The target is the outer membrane efflux protein of Methylacidiphilum kamchatkense.

Target sequence: MENNGKIKAQKALEDIAQVKVTQLKVDIPAELRELYQQLKRSKESFAFQENAVNDAEKGFYQARRLFESGETNWVQAVLARQALLKAKIGYAEAKYNYNAALARLEYAVGGQLPRD

Starting binder sequence: MSSKQEKAEKQFFKLFDKFEKLVSEFYELFANNLSPEEQEKLLEKLEKLEKEFGEAFEELLNSSNNPEEKKQQKEFKEQFKEQFKKLRKIIKKQ

Backbone model:
Amino acid sequence: MENNGKIKAQKALEDIAQVKVTQLKVDIPAELRELYQQLKRSKESFAFQENAVNDAEKGFYQARRLFESGETNWVQAVLARQALLKAKIGYAEAKYNYNAALARLEYAVGGQLPRD
Amino acid sequence: MSSKQEKAEKQFFKLFDKFEKLVSEFYELFANNLSPEEQEKLLEKLEKLEKEFGEAFEELLNSSNNPEEKKQQKEFKEQFKEQFKKLRKIIKKQ
Repeated sequence: MENNGKIKAQKALEDIAQVKVTQLKVDIPAELRELYQQLKRSKESFAFQENAVNDAEKGFYQARRLFESGETNWVQAVLARQALLKAKIGYAEAKYNYNAALARLEYAVGGQLPRD
Repeated sequence: MSSKQEKAEKQFFKLFDKFEKLVSEFYELFANNLSPEEQEKLLEKLEKLEKEFGEAFEELLNSSNNPEEKKQQKEFKEQFKEQFKKLRKIIKKQ
């Protein structure tokens, strides 16, 4: 799962927004502080779900290999595949929440940040 | 394992691949706002895939003589229904 260019751009956007919040820490309005905490929580959730997908991919790869060798049955392969699918759906939701939180903070700081 | 059951199992693995690709397609489009047209296309693909899974589950249930396997297959069917509902909700929120 390689989305490197988009991940790098999103990380740069996050870094810029974090610097602005840090620079205004003493005078930060309650709204900006709340948006920053929402972004932080959504980033942690997104990172967790990314690891969950990676772990589920490893589990499915192992389960598939065992099934193809005849060491496990069809049911075990389906269980591992379903776990991977569930993880990918959760990852998509976490990514949406993170992008939404970033967009809300970007709007609140009065401008578009670099995206390319 | 019967030939009919083996064929249904192979069909399941192909359907898993299709579903994973659909999730990946939705995921890649997510960095950009989904147009109403893109949203409709994804929902149509999801509906078609849900129908294909339903048909594959019926074939699997009909090809099995083992009551414990049938119970597990019905449980999987219900779990997959939940996954389709969740993904549909996420796509519609766009």

All structures and binding effects described here are predicted by computation, not measured in a laboratory.

## Step 1: Q79S

Problem: Is Q79S, in the binder's third helix, expected to increase affinity for the target?

Solution: No; essentially no change is expected. The starting binder has no reliable modelled position on the target, and shortening this polar side chain does not give it one. The starting sequence remains the working design.

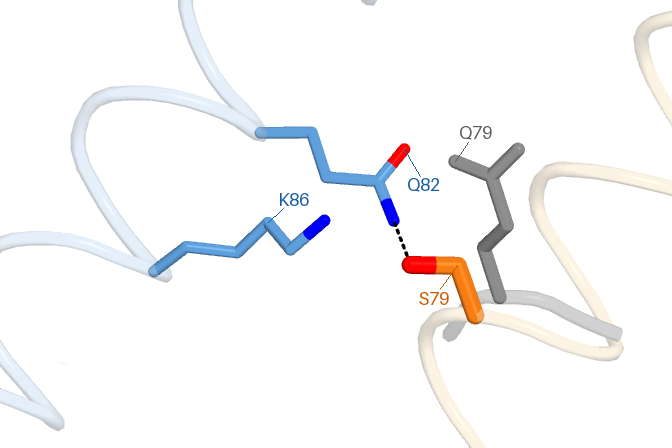
Q79S near target Q82 and K86, with the old side chain in gray, the new one in orange and target residues in blue. The close-ups each come from a single predicted structure, whose polar contacts are dashed; a bond that most other predictions lack is treated as absent in the text.

## Step 2: F30L

Problem: If we introduce F30L in the first helix, does predicted binding go down?

Solution: No, it holds about steady. Leucine keeps the position hydrophobic without the aromatic ring, but the binder's placement is uncertain with either residue. F30 stays.

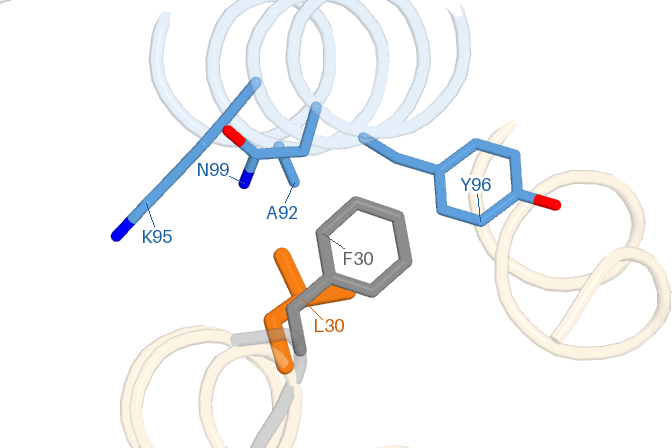
F30L with target A92, K95, Y96 and N99.

## Step 3: Q94E

Problem: Describe the change in predicted affinity resulting from Q94E, at the binder's C-terminus.

Solution: Predicted affinity barely moves. This loop residue gains a negative charge at almost the same size, and the model still cannot settle on a binding arrangement. We keep Q94.

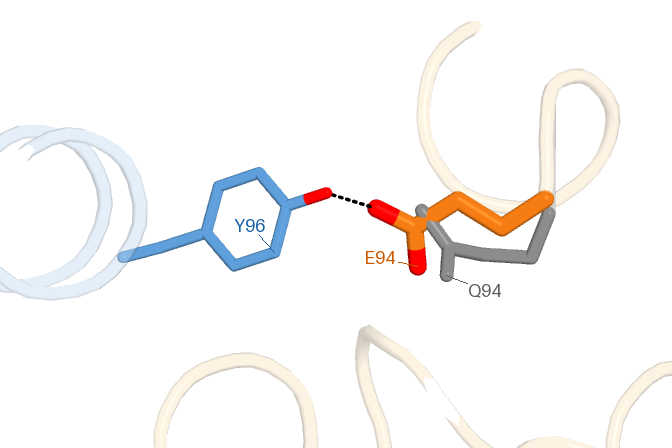
Q94E near target Y96, with the old binder laid onto the new pose.

## Step 4: L87A

Problem: Label the L87A variant as gain, loss or neutral for predicted binding.

Solution: Neutral. Alanine removes most of a hydrophobic side chain from the third helix, but without a dependable complex we cannot say whether any contact goes with it. L87 stays.

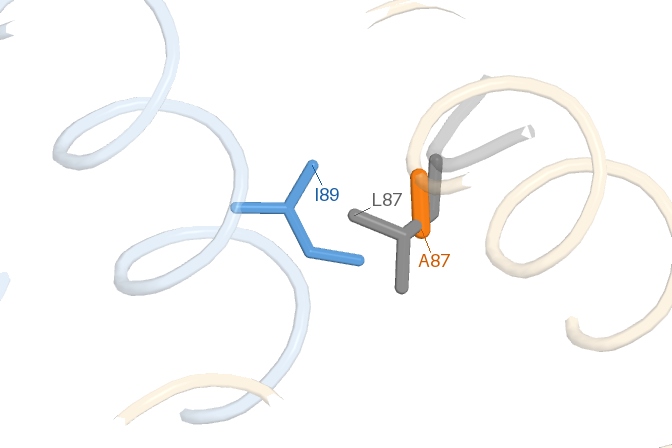
L87A beside target I89.

## Step 5: I90D

Problem: Is I90D, in the third helix, expected to raise affinity?

Solution: No; it is expected to stay about the same. Exchanging a hydrocarbon for an acid is chemically drastic, yet neither version docks convincingly, so we learn little about this position's preferences. We keep I90.

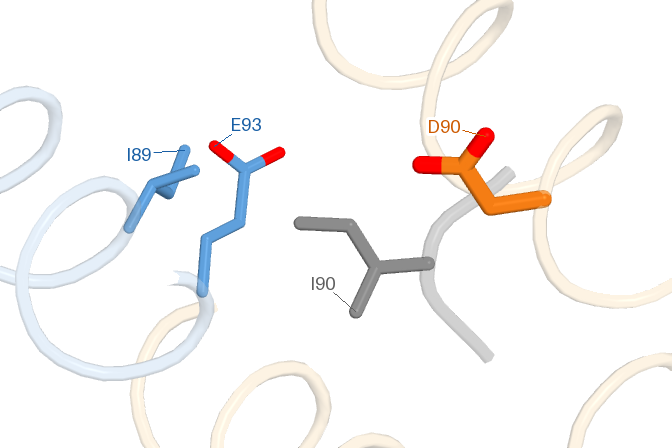
I90D with target I89 and E93.

## Step 6: E28D

Problem: Suppose we shorten an acid in the first helix with E28D. Does predicted binding drop?

Solution: No, it stays roughly level. The charge is preserved, and D28 makes no consistent contact with the target. The working design is unchanged.

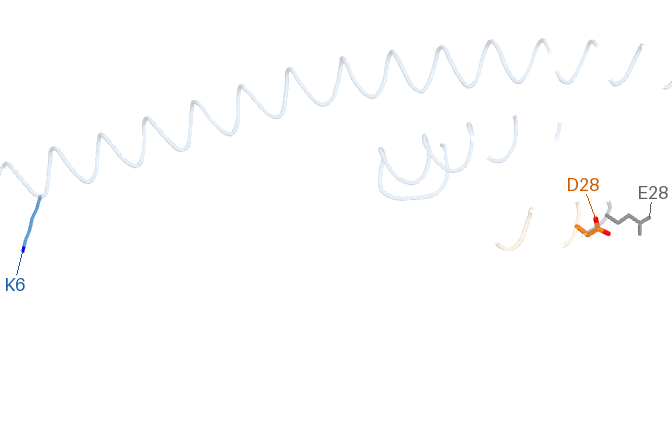
E28D shown with target K6.

## Step 7: F13V

Problem: What happens to predicted affinity with F13V, in the first helix?

Solution: It holds about steady. A small branched side chain replaces a large ring, and the binder's location remains unresolved. F13 stays.

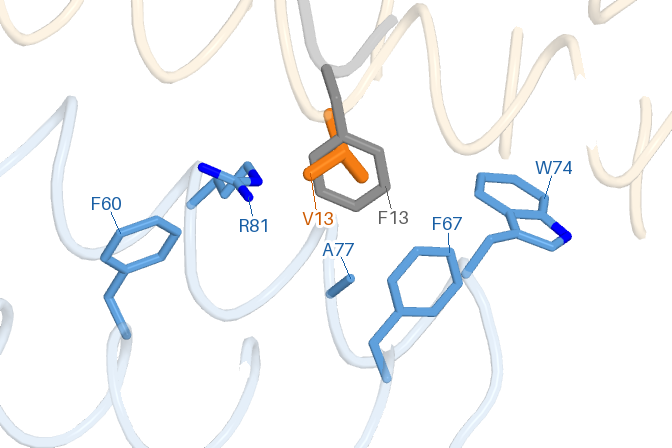
F13V with target F60, F67, W74, A77 and R81.

## Step 8: F16Q

Problem: Is F16Q, in the first helix, a predicted gain, loss or neutral change?

Solution: A gain. The binder now takes up a defined position, with Q16 resting against target V78 and R81. Glutamine plausibly suits this mixed surface: its methylene groups can lie against valine, while its uncharged amide is comfortable beside arginine. F16Q enters the working design.

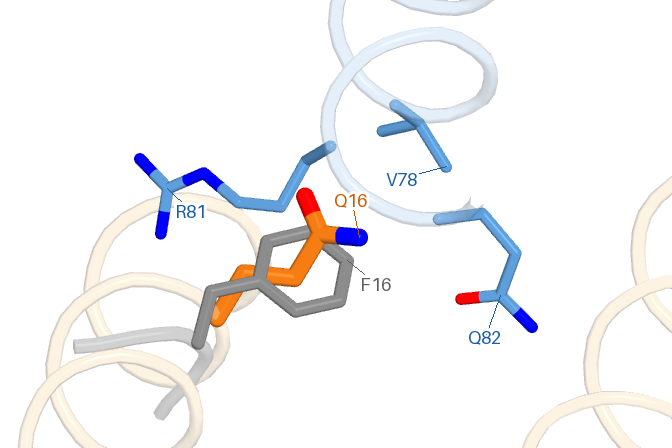
F16Q with target V78, R81 and Q82.

## Step 9: Q16H

Problem: Is Q16H expected to improve affinity further?

Solution: No; a decrease is expected. Histidine still touches target R81 and hydrogen-bonds to it through its own backbone, but loses target V78. Binder F76 gains contact with target V75, while binder E20 loses target L85. A stiff ring may fit this spot less well than a flexible amide. We keep Q16.

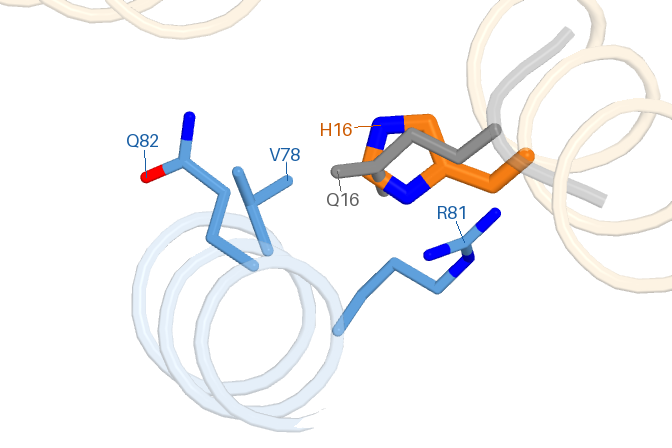
Q16H with target V78, R81 and Q82.

## Step 10: Q16R

Problem: If we introduce Q16R instead, does predicted binding go down?

Solution: Yes, it drops sharply. Where glutamine lay against target V78 and R81, arginine leaves the binder without a trustworthy placement. A likely reason is that it brings a long, positively charged side chain next to the positive R81. Q16 stays.

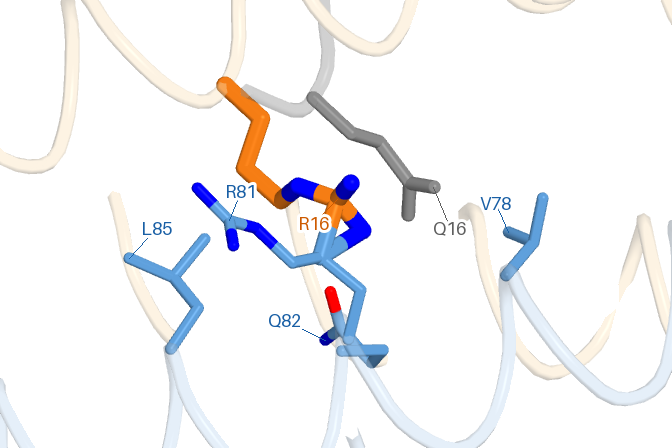
Q16R with target V78, R81, Q82 and L85.

## Step 11: F76Y

Problem: Describe the change in predicted affinity resulting from F76Y, in the third helix.

Solution: Predicted affinity falls. Tyrosine keeps phenylalanine's contact with target V78 and adds target L79. Binder F13 also gains target W74, and binder Q83 gains target K86. These additions do not explain the loss, though placing a hydroxyl near hydrophobic side chains may carry a cost. F76 stays.

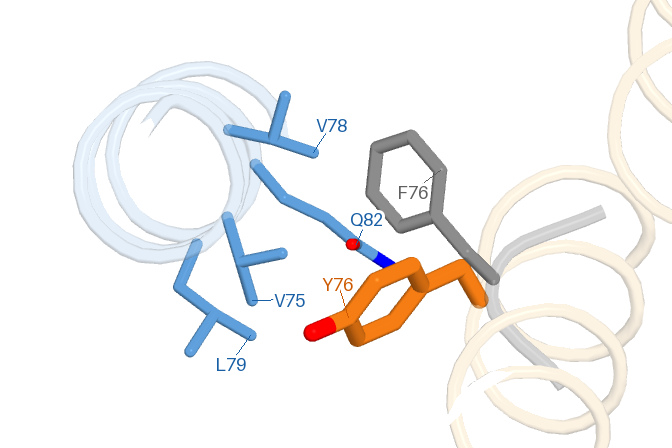
F76Y with target V75, V78, L79 and Q82.

## Step 12: F13M and F76I

Problem: Label the variant carrying both F13M and F76I as a predicted gain, loss or neutral change.

Solution: Gain. Binder F13 lay against target F60 and A77, whereas M13 meets target F67 and W74. At binder position 76, isoleucine keeps target V78 and adds L79 and Q82. The backbone of binder E9 also forms a hydrogen bond to target W74.

Flexible methionine often fits well against aromatic rings, and isoleucine suits an aliphatic surface, but we cannot divide the credit between them. Both join the working design.

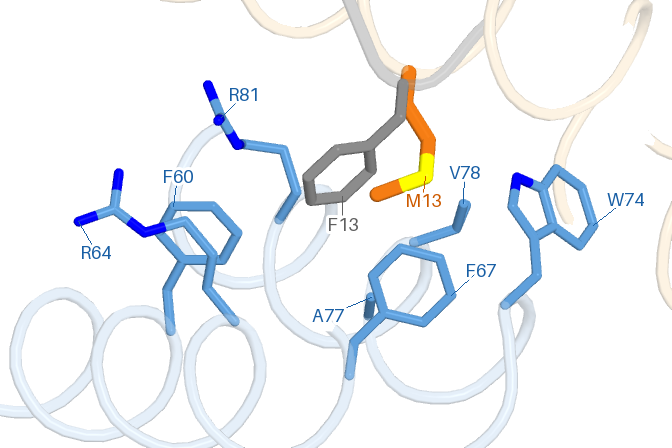
F13M with target residues including F60, F67, W74 and A77.

## Step 13: M13V

Problem: Is M13V expected to increase affinity?

Solution: No; a decrease is expected. Methionine lies against the rings of target F67 and W74, while valine only grazes target W74 and R81. Valine is probably too short to fill this space, so hydrophobicity alone seems insufficient. We keep M13.

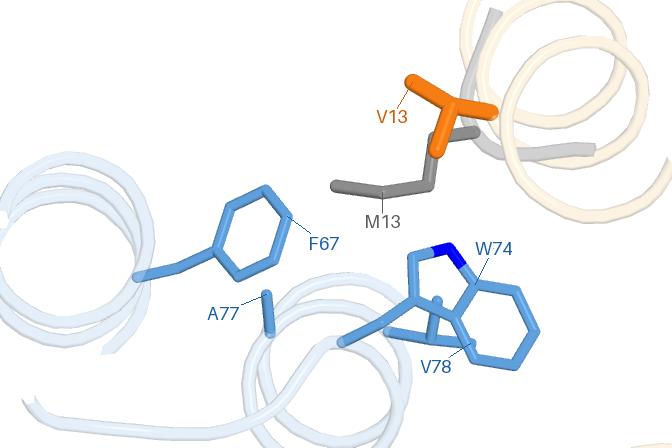
M13V with target F67, W74, A77 and V78.

## Step 14: Q79I

Problem: If we make the third helix more hydrophobic with Q79I, does predicted binding fall?

Solution: No, it holds about steady. Binder Q79 only brushes target Q82, and isoleucine only brushes target L79. Elsewhere, binder Q83 and L87 gain contact with target K86 and I89, respectively, and binder E9 bonds to target W74 through its side chain instead of its backbone. Binder I76 loses target V78, and binder S24 loses its hydrogen bond to target K88. These shifts may cancel. Q79 stays.

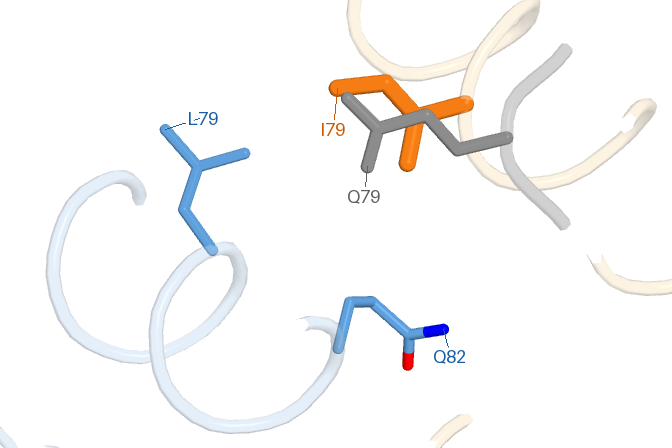
Q79I with target L79 and Q82.

## Step 15: V23I

Problem: How does predicted affinity respond to V23I, in the first helix?

Solution: It rises. Both residues sit against target K88 and I89, but isoleucine's extra carbon may fill the space more snugly. One turn along, binder Y27 gains a hydrogen bond to the backbone of target K88 and a contact with target A92. Binder I76 trades target Q82 for W74, and the bond from binder S24 to target K88 disappears. Part of the benefit may therefore come from reseating the helix. We adopt V23I.

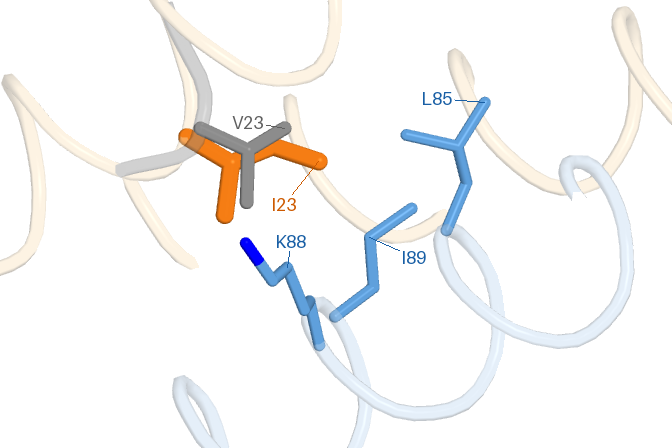
V23I with target L85, K88 and I89.

## Step 16: F80Q

Problem: Gain, loss or neutral: what is predicted for F80Q, in the third helix?

Solution: Gain. Old and new side chains alike scarcely reach target Q82, so direct contact does not explain it. Nearby, binder Q79 settles against target Q82 and binder Q83 against target K86, while binder L87 loses target I89. Removing the bulky ring may let this helix adjust. F80Q is carried forward.

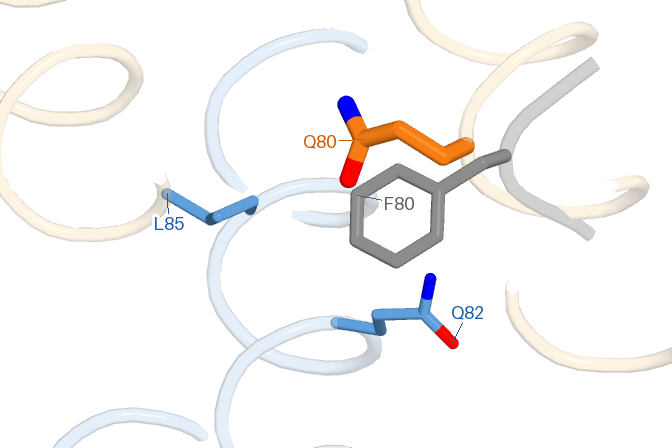
F80Q with target Q82 and L85.

## Step 17: D17Q and Y27W

Problem: Are D17Q and Y27W, made together in the first helix, expected to increase affinity?

Solution: No; little change is expected. Binder D17 forms a salt bridge with target R81, which glutamine reduces to simple contact. Tryptophan reproduces tyrosine's interactions, lying against target K88, Y91 and A92 and hydrogen-bonding to the K88 backbone. Binder I76 regains target Q82, while binder Q83 loses target K86. Each mutation could be harmless, or their effects could offset. We keep D17 and Y27.

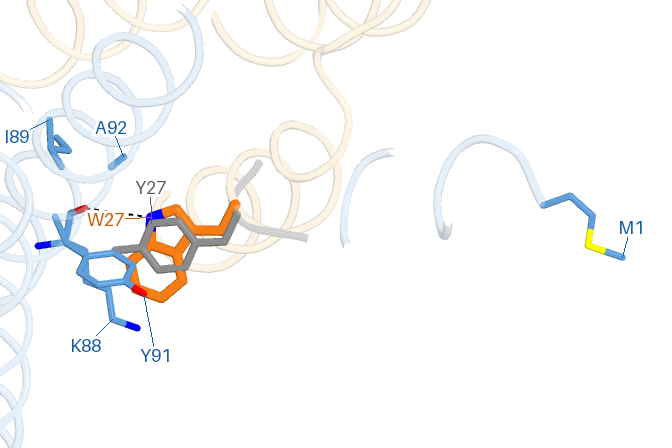
Y27W with target residues including K88, I89, Y91 and A92.

## Step 18: M13V and Q16F

Problem: If we introduce M13V and Q16F together, does predicted binding go down?

Solution: Yes, it drops steeply. Binder V13 touches target F67 and E68 but lacks methionine's contact with W74. Binder F16 spreads across target F60, R64, F67, A77, V78 and R81, yet cannot make glutamine's hydrogen bond to the V78 backbone. Binder I76 gains target L79 and Q82 but leaves W74, binder E9 loses its backbone bond to W74, and binder F12 loses target V78.

The ring's broad contact seems to come with a shift away from target W74. M13V alone was already unfavorable, so we cannot assign the whole loss to Q16F. Neither is kept.

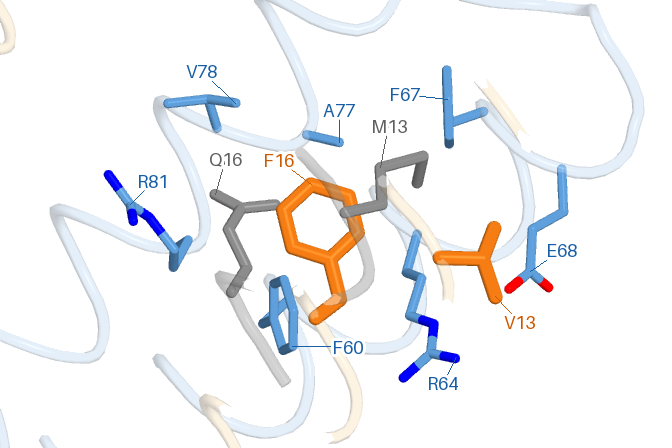
Q16F and M13V with target residues including F67, E68, V78 and R81, with the old binder laid onto the new pose.

## What the target asks of a binder

The best design is the working design from step 16, carrying F13M, F16Q, V23I, F76I and F80Q. It is predicted to bind far better than the starting binder, with a confidently modelled interface.

Final binder sequence: MSSKQEKAEKQFMKLQDKFEKLISEFYELFANNLSPEEQEKLLEKLEKLEKEFGEAFEELLNSSNNPEEKKQQKEIKEQQKEQFKKLRKIIKKQ

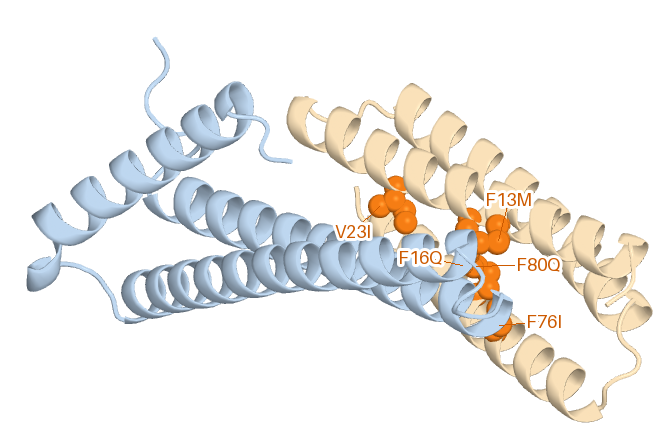
The whole final complex, with the target in pale blue, the binder in pale orange and side chains that differ from the start as orange spheres.

The predictions favor a binder that lays its first and third helices along the target's helical surface from F67 to Y96. Around target F67, W74 and V78, they favor hydrophobic side chains with enough reach, supplied by binder F12, M13 and I76. Beside target V78 and R81, they favor glutamine at binder position 16, which is uncharged and able to hydrogen-bond to the target backbone.

Farther along, binder F19 and I23 cover target L85 and I89, with isoleucine preferred to valine at 23. An aromatic hydrogen-bond donor at binder position 27 suits target K88, Y91 and A92. Binder D17 and E20 form salt bridges with target R81, and E20 also with K88, although the D17 bridge is not shown to be essential. At the margin, binder position 79 tolerates a polar or hydrophobic residue, and position 80 does better with glutamine than phenylalanine.

In the binder, the predictions argue against arginine, histidine or phenylalanine at 16, valine at 13 and tyrosine at 76. They also caution against judging a mutation by how much it touches, since added contacts can accompany weaker predicted binding.